# Mutating a minibinder against mitochondrial rRNA methyltransferase 2

The binder covered a broad surface of helices, strands and loops on mitochondrial rRNA methyltransferase 2 from Saccharomycetales, where hydrophobic patches lay among many charged side chains. It was a 63-residue minibinder of two helices joined by a loop.

Target sequence: MHILGQFCNRVGNGTSYGRGVHAVKIHLYTSYSGTSKHCQLNVQIRSKSSVSSERWLRRQKDDPHTKEAKKQHYRSRAAYKLIELDHKFSLFKRNTLRIVDLGFAPGAWTQVAMQRMAQLGQKPKILGVDIIPSTPPEGAQFLHGDIFSRKTHQEIRDNFPNNEVDLVMSDMMANTSGIKDNDHLASMELCEGALMLAASTLKTNGALVMKFYTGREERQLEEKCRKMFKKVHRMKPSACRPESREMYFVCLGRSN

Starting binder: NEDLEMAEAMSKIFQKWLEELLKAADEEGEFSDEGLDRFNIMLKDMQFFMKFLEELDEEEEKQ

The predicted pose of the binder on its target:
């Protein structure tokens, strides 16, 4: 089966807009260098008023298949969940420089954050926090700690300039028992922990994103989040399995 | 296969995102600076996803 070819046909067929003042053509195709198969992206934009279109077109054309590009791909559902959440809610902005990743192991969300901020030309400080000891990727830091501990909260604050954090991300997972009520309640406790950490570490207008499993107590947690944040959203990323009760709270604009 | 299921789901989502970003730019007459940043981010994510699909095809050919 040619999965890459199916994707190129899907995107190419849906992306040609050529009527009126603007014409945009996006071509996804495979090419070969010897026996190696390469994915190519060619974007053509015709706009009367955009100089910056020529800049990014040149960048896409000149992005060769390099050692760096090969290191920067994602294979896990966890990475694509965060990519989808960021696409919808703009979690990573040029000023998102102080980031905490709760439930860090094995580090998929930290990898996405590092790549995202690099694309924005920024060098963030990212601290992974977990009860499971882990080695972070180069450029990130790790803290073995319990998020319910005031000592851990202080250690987190001490790691960051101005003792504040811009974004708290939590993909913490309770062991799934297959018993829906137990999994839901365990996820509510983890969310309470993440919310407590956000209360002690997030700057004004900072953001919190946290995984939960749906159930009867999610509404009470949402109400707590709405007391701390200007906007609270719930979302099930498409990268989640359809049968999963997994969802995310996206809490934007911490109040003070 | 879980990888194949995720690949199909993400393929549909990338198509939807691209259409939304292009529609927003068309309605405004050009990309805003933020819109262009988001568009370039999405293109890079697509490039990484295409690499994942390439590896998945290679794994299936070896099996």
């Amino acid at each position: 089966m040619h999965i890459l070819g199916q994707f190129c046909n899907r995107v190419g067929n849906g992306t040609s807009y050529g009527r009126g003042v603007h014409a945009v053509k996006i071509h996804l195709y495979t090419s070969y260098s010897g026996t190696s198969k390469h994915c190519q992206l060619n974007v053509q934009i015709r706009s009367k008023s955009s100089v910056s279109s020529e800049r990014w077109l040149r960048r896409q054309k000149d992005d060769p298949h390099t050692k760096e590009a090969k290191k920067q791909h994602y294979r896990s559902r966890a990475a694509y969940k965060l990519i989808e959440l960021d696409h919808k809610f703009s979690l990573f902005k040029r000023n998102t420089l102080r980031i905490v990743d709760l439930g860090f192991a094995p580090g998929a969300w930290t990898q996405v954050a590092m790549q995202r901020m690099a694309q924005l030309g920024q060098k963030p400080k990212i601290l992974g926090v977990d009860i499971i000891p882990s080695t972070p990727p180069e450029g990130a830091q790790f803290l073995h700690g319990d998020i319910f501990s005031r000592k851990t909260h202080q250690e987190i604050r001490d790691n960051f300039p101005n003792n504040e954090v811009d974004l708290v991300m939590s993909d913490m997972m309770a062991n799934t028992s297959g018993i829906k009520d137990n999994d839901h309640l365990a996820s509510m406790e983890l969310c309470e922990g993440a919310l407590m950490l956000a209360a002690s570490t997030l700057k004004t207008n900072g953001a919190l994103v946290m995984k939960f499993y749906t159930g009867r107590e999610e509404r009470q947690l949402e109400e707590k989040c709405r007391k701390m944040f200007k906007k609270v959203h719930r979302m099930k990323p498409s990268a989640c399995r359809p049968e999963s009760r997994e969802m995310y709270f996206v809490c934007l604009g911490r109040s003070n | 296969n879980e990888d194949l299921e995720m690949a199909e789901a993400m393929s549909k989502i990338f198509q939807k995102w691209l259409e939304e970003l292009l529609k927003a730019a068309d309605e405004e007459g050009e990309f805003s600076d933020e819109g262009l940043d988001r568009f370039n981010i999405m293109l890079k994510d697509m490039q990484f996803f295409m690499k994942f699909l390439e590896e998945l095809d290679e794994e299936e050919e070896k099996q």

All structures and binding effects were computed, not measured, and may be mistaken. Each design was compared with its parent sequence, the best one up to that point.

## W17R + G29D

Binder Trp17, in the first helix, lay against target Ile83, Glu84 and His87, while loop residue Gly29 hydrogen-bonded through its backbone to target His22. The pair was predicted to be harmless but no help, and was not kept. In a shifted pose, Arg17 bonded to the target's His87 backbone and Asp29 formed a salt bridge with its Arg19, perhaps offsetting lost packing.

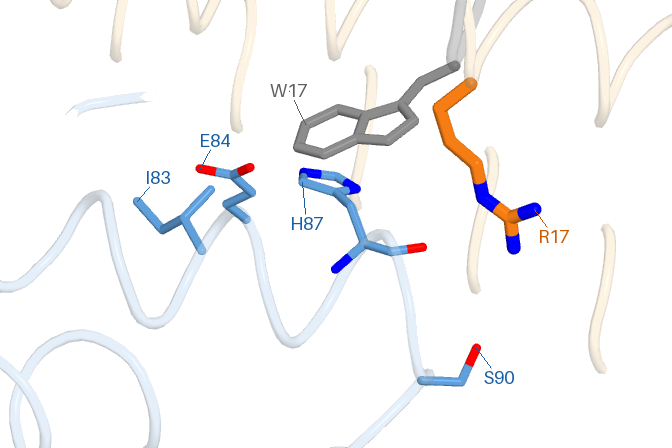
W17R, with the old side chain gray, the new one orange, and target Ile83, Glu84 and His87 blue. These views use one predicted model apiece and draw its polar contacts as dashes; the description keeps to bonds found in a majority of the models.

## F48N

Phe48, in the binder's second helix, touched target Gln72, Tyr74 and Gln115. Asparagine was predicted to boost binding greatly and entered the parent sequence. Asn48 retained only the Tyr74 contact, while binder Asp3 gained a salt bridge to target Arg75. This largely polar patch may suit an amide better than a bulky hydrophobic ring.

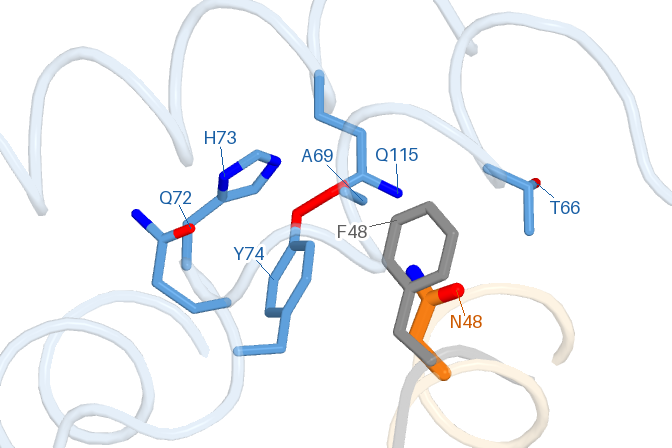
F48N beside target Gln72, Tyr74 and Gln115.

## M6Y + D57Y

Binder Met6 rested on target Arg77 and Tyr80; Asp57, late in the second helix, hydrogen-bonded to the backbone of target Ile3 and Leu4. This design was a far poorer predicted binder and was dropped. The pose moved, Tyr6 kept only Arg77, and Tyr57 found no steady partner. Either ring could have been responsible.

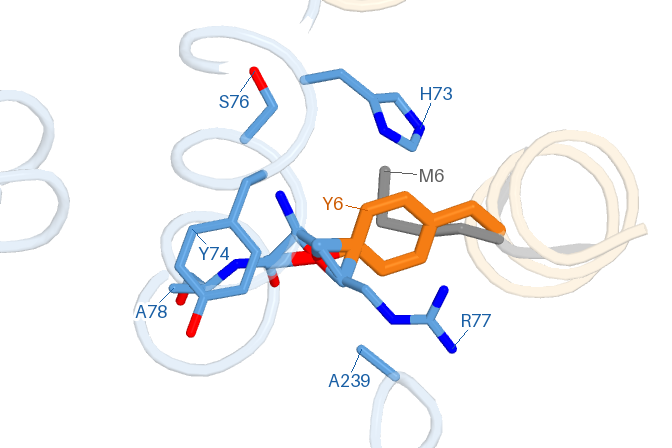
M6Y near target Arg77, with the old binder laid onto the new pose.

## A7K + R38E

Binder Ala7 grazed target Ile3, whereas Arg38 formed a salt bridge with target Asp86 and bonded to the backbones of Asp86 and Phe92. The predicted effect was strongly negative, and the parent sequence stayed. No reliable pose emerged. Glutamate would plausibly repel Asp86, although Lys7 may also have contributed.

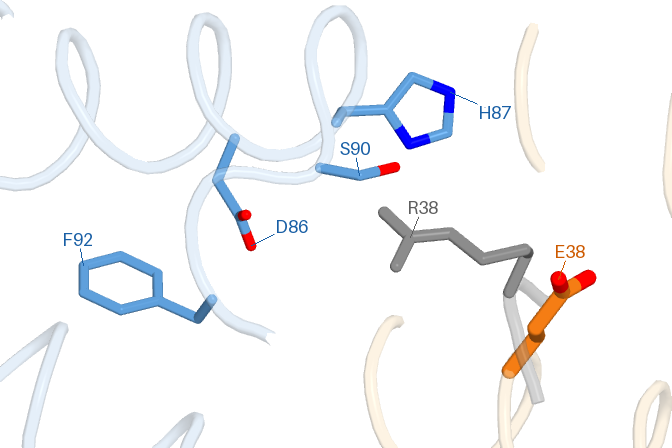
R38E beside target Asp86, Ser90 and Phe92.

## I13V + I41F

In the binder's first helix, Ile13 touched target Ser238; in its second, Ile41 met target Arg116 and Leu120. The design was expected to be a stronger binder, and both mutations were carried forward. Val13 touched target Glu84, and Phe41 added target Gln119 to the existing contacts. The ring may have covered that helix more fully, but neither mutation was tested alone.

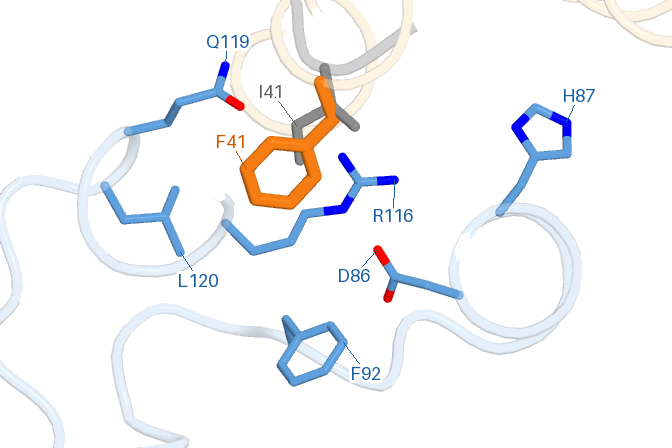
I41F against target Arg116, Gln119 and Leu120.

## M6E

Binder Met6, early in the first helix, spanned target Arg77 and Tyr80. Glutamate was predicted to diminish binding and was discarded. It made a salt bridge with Arg77 but lost Tyr80, as tyrosine had, suggesting that packing on this ring mattered more than pairing charges.

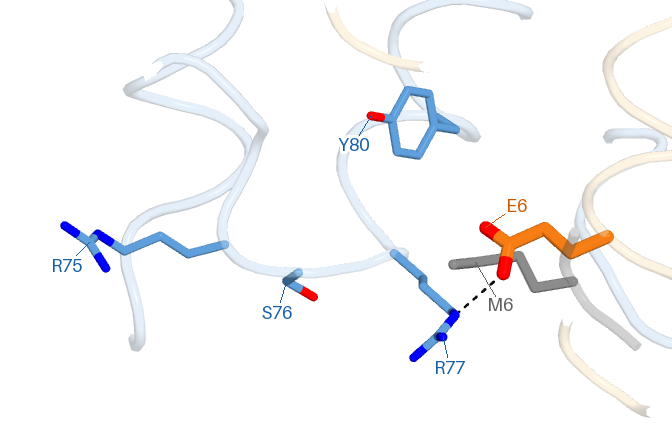
M6E beside target Arg77 and Tyr80.

## E30Y + E60V

Glu30, in the binder's loop, brushed target His22, Val51, Ser52 and Arg55, while Glu60 brushed target Met1 and Ile3. The combination was predicted to be very harmful and was left behind. Neither replacement made firm contact, and binder Met10 and Arg38 lost contacts with target Tyr80 and Asp86, respectively. Removing negative charge near an arginine-rich surface was one possible cause.

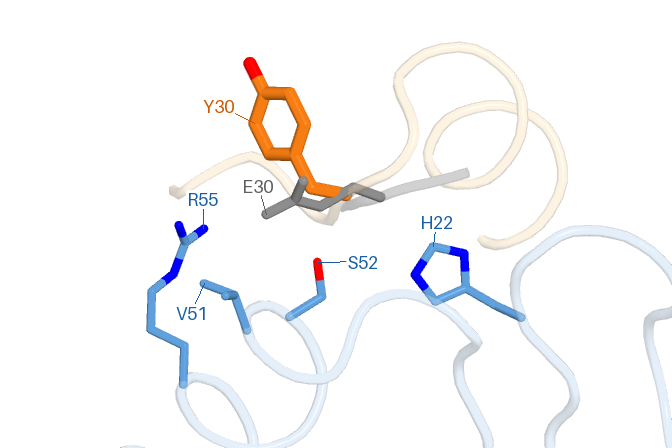
E30Y near target His22, Ser52 and Arg55.

## N48Q

Binder Asn48 now leaned on target Tyr74 and hydrogen-bonded to Gln115. The predicted effect of glutamine was neutral, so asparagine stayed. Gln48 preserved both interactions, suggesting that the amide mattered more than its reach.

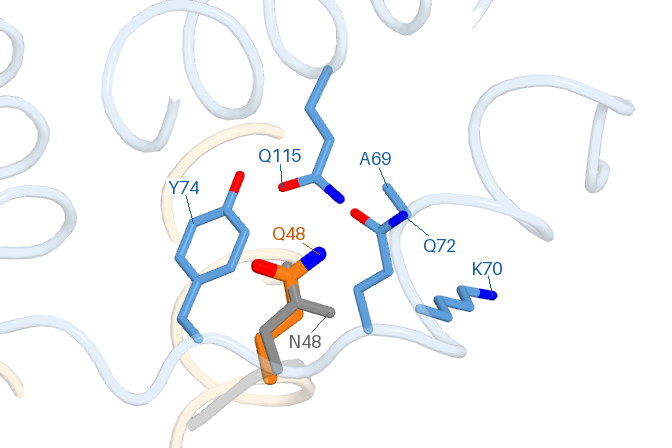
N48Q beside target Tyr74 and Gln115.

## D57S

Binder Asp57 touched target His2 and Ile3 and bonded to the Ile3 and Leu4 backbone. Serine left predicted binding about the same and was not adopted. Its hydrogen bond to His2 may have compensated for the lost backbone bonds.

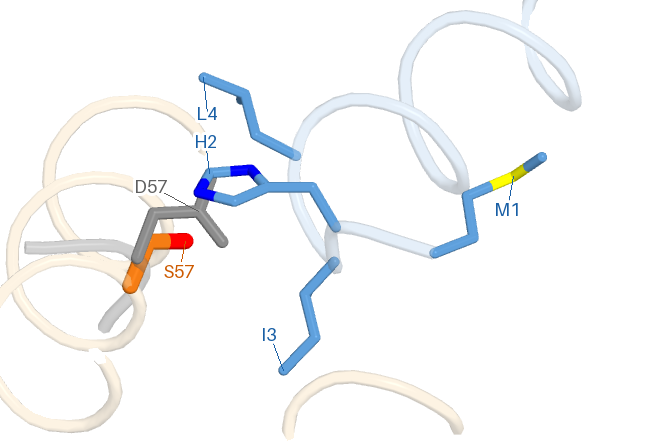
D57S near target His2, Ile3 and Leu4.

## W17R

Binder Trp17 still contacted target Ile83, Glu84 and His87, now with a hydrogen bond to the histidine. Arginine alone was predicted to be harmless, without displacing the parent sequence. It touched His87 and bonded to its backbone, so the tryptophan's wider packing appeared dispensable.

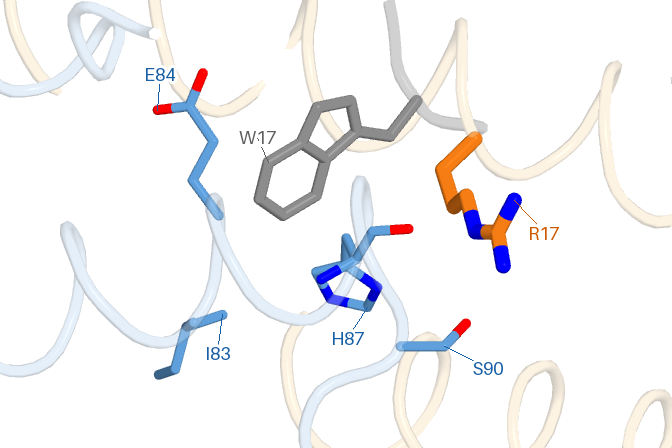
W17R alongside target Ile83, Glu84 and His87.

## K51H

Lys51, in the binder's second helix, lay against target His73. The variant was an equally good predicted binder, or nearly so, and was not retained. His51 touched target Lys71 instead, apparently an even trade.

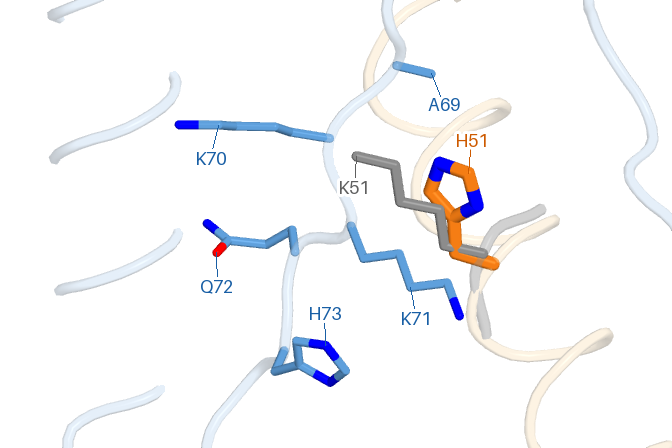
K51H near target Lys71 and His73.

## F31V + N40L

Binder Phe31, in the loop, and Asn40, in the second helix, made backbone hydrogen bonds to target Arg55 and Gln119, respectively. The design was expected to be a much weaker binder and was dropped. It could not be placed confidently on the target. Backbone bonds need no particular side chain, so those contacts did not explain the loss.

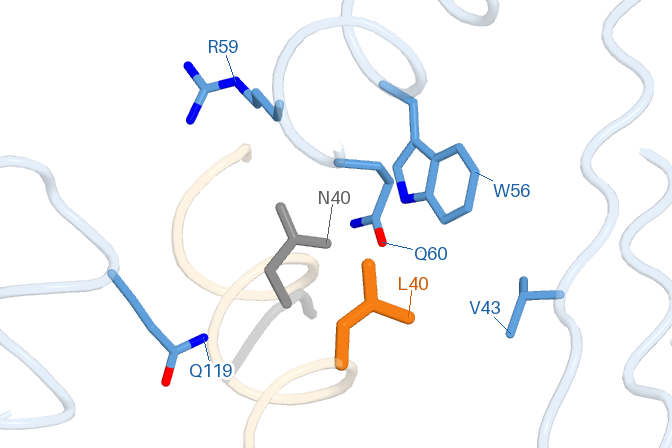
N40L near target Trp56 and Gln119, with the variant laid onto the earlier pose.

## D57E

Binder Asp57 held the target's N-terminus through the Ile3 and Leu4 backbone. Lengthening it had essentially no predicted effect, and aspartate remained. Glu57 only grazed target Met1 and Leu4, implying that those hydrogen bonds contributed little.

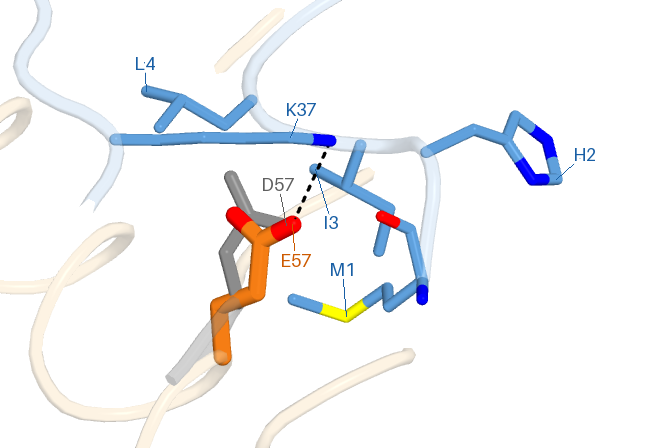
D57E near target Met1, Ile3 and Leu4.

## F52S

Phe52, in the binder's second helix, rested on target Arg75. Serine was predicted to be harmless, though it was not carried forward. It made only glancing contact with target Arg75 and Tyr80, so the ring was probably not an anchor.

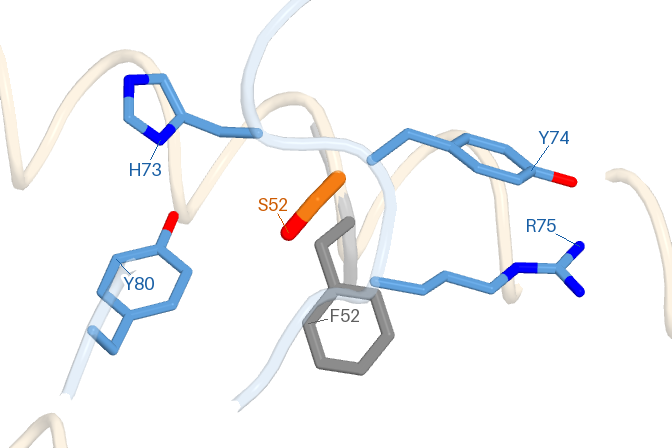
F52S beside target Arg75 and Tyr80.

## V13Y + K44L

Binder Val13 touched target Glu84, and Lys44, in the second helix, touched target Gln115 and Gln119. Together the mutations were predicted to diminish binding sharply, and neither was kept. Tyr13 added packing and a hydrogen bond with target His87, while Leu44 lost Gln115. Crowding by tyrosine or loss of lysine's long polar side chain could have been the cause.

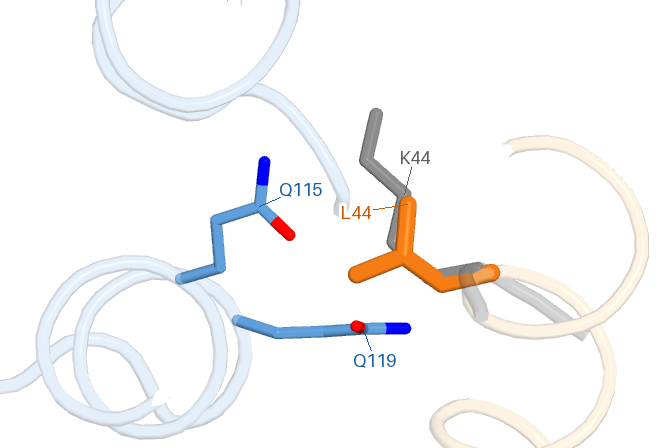
K44L beside target Gln115 and Gln119.

## K12W

Lys12, in the binder's first helix, scarcely reached target Arg10. Tryptophan gave a much poorer predicted binder and was discarded. It had no steady target contact, while binder Arg38 lost packing on target Asp86 and binder Asn40 lost its bond to target Gln119. Local contacts did not explain so large an effect.

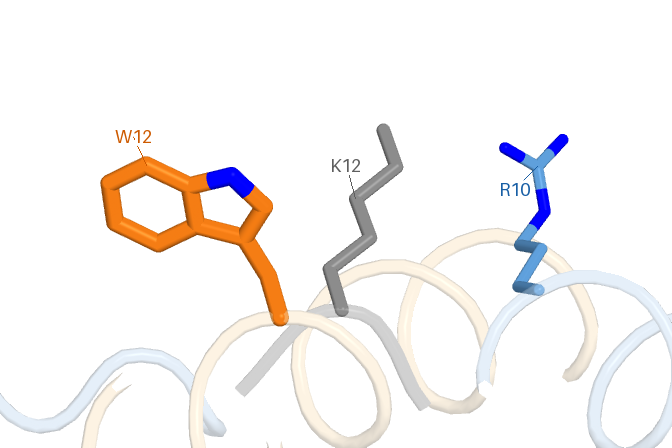
K12W near target Arg10.

## W17T

Binder Trp17 covered target Ile83, Glu84 and His87 and hydrogen-bonded to the last. Threonine was predicted to be helpful and was kept. Thr17 touched only His87, while neighboring binder Leu18 gained contact with target Val24. Since the long arginine had been neutral, a small side chain may have let the helix settle better.

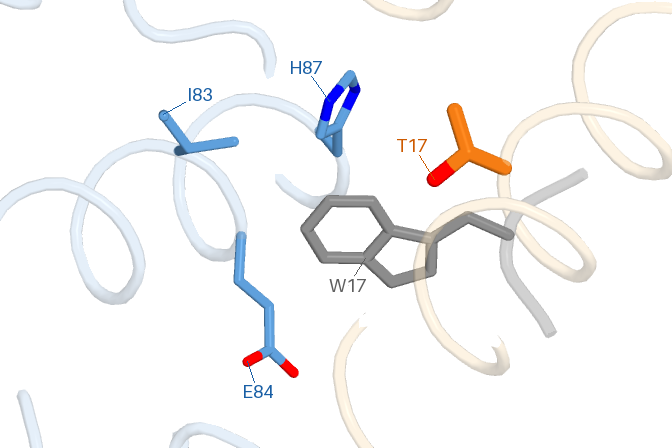
W17T beside target Ile83, Glu84 and His87.

## I13V + W17T + I41F + F48N

The best design combined these four mutations. It was a far better predicted binder than the start, with a confidently modelled interface.

Final binder: NEDLEMAEAMSKVFQKTLEELLKAADEEGEFSDEGLDRFNFMLKDMQNFMKFLEELDEEEEKQ

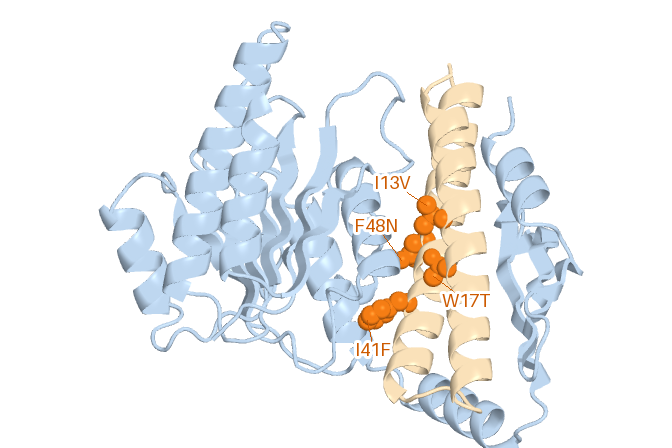
The final complex, with the target pale blue, the binder pale orange and the mutated side chains as orange spheres.

## What the predictions favored

The modelled interface had a hydrophobic core that was never mutated. Binder Phe14, Met46, Phe49, Met50 and Leu53 gathered around target Phe7, while binder Leu18, Leu22 and Phe39 covered the strands around target Val24.

Around that core, the predictions favored an amide at binder position 48, a small residue such as threonine at 17, and methionine at 6 to reach target Tyr80. Valine at 13 and phenylalanine at 41 were favored as a pair. Arginine at 38, facing target Asp86, looked worth preserving, although it was never changed alone. Positions 51 and 52 tolerated histidine and serine, respectively, and 57 accepted serine or glutamate.

The predictions argued against glutamate at 6, tryptophan at 12 and phenylalanine at 48. They also disfavored M6Y + D57Y, A7K + R38E, E30Y + E60V, F31V + N40L and V13Y + K44L, without showing which member of each pair was responsible. An added salt bridge or hydrogen bond was not by itself a sign of better predicted binding.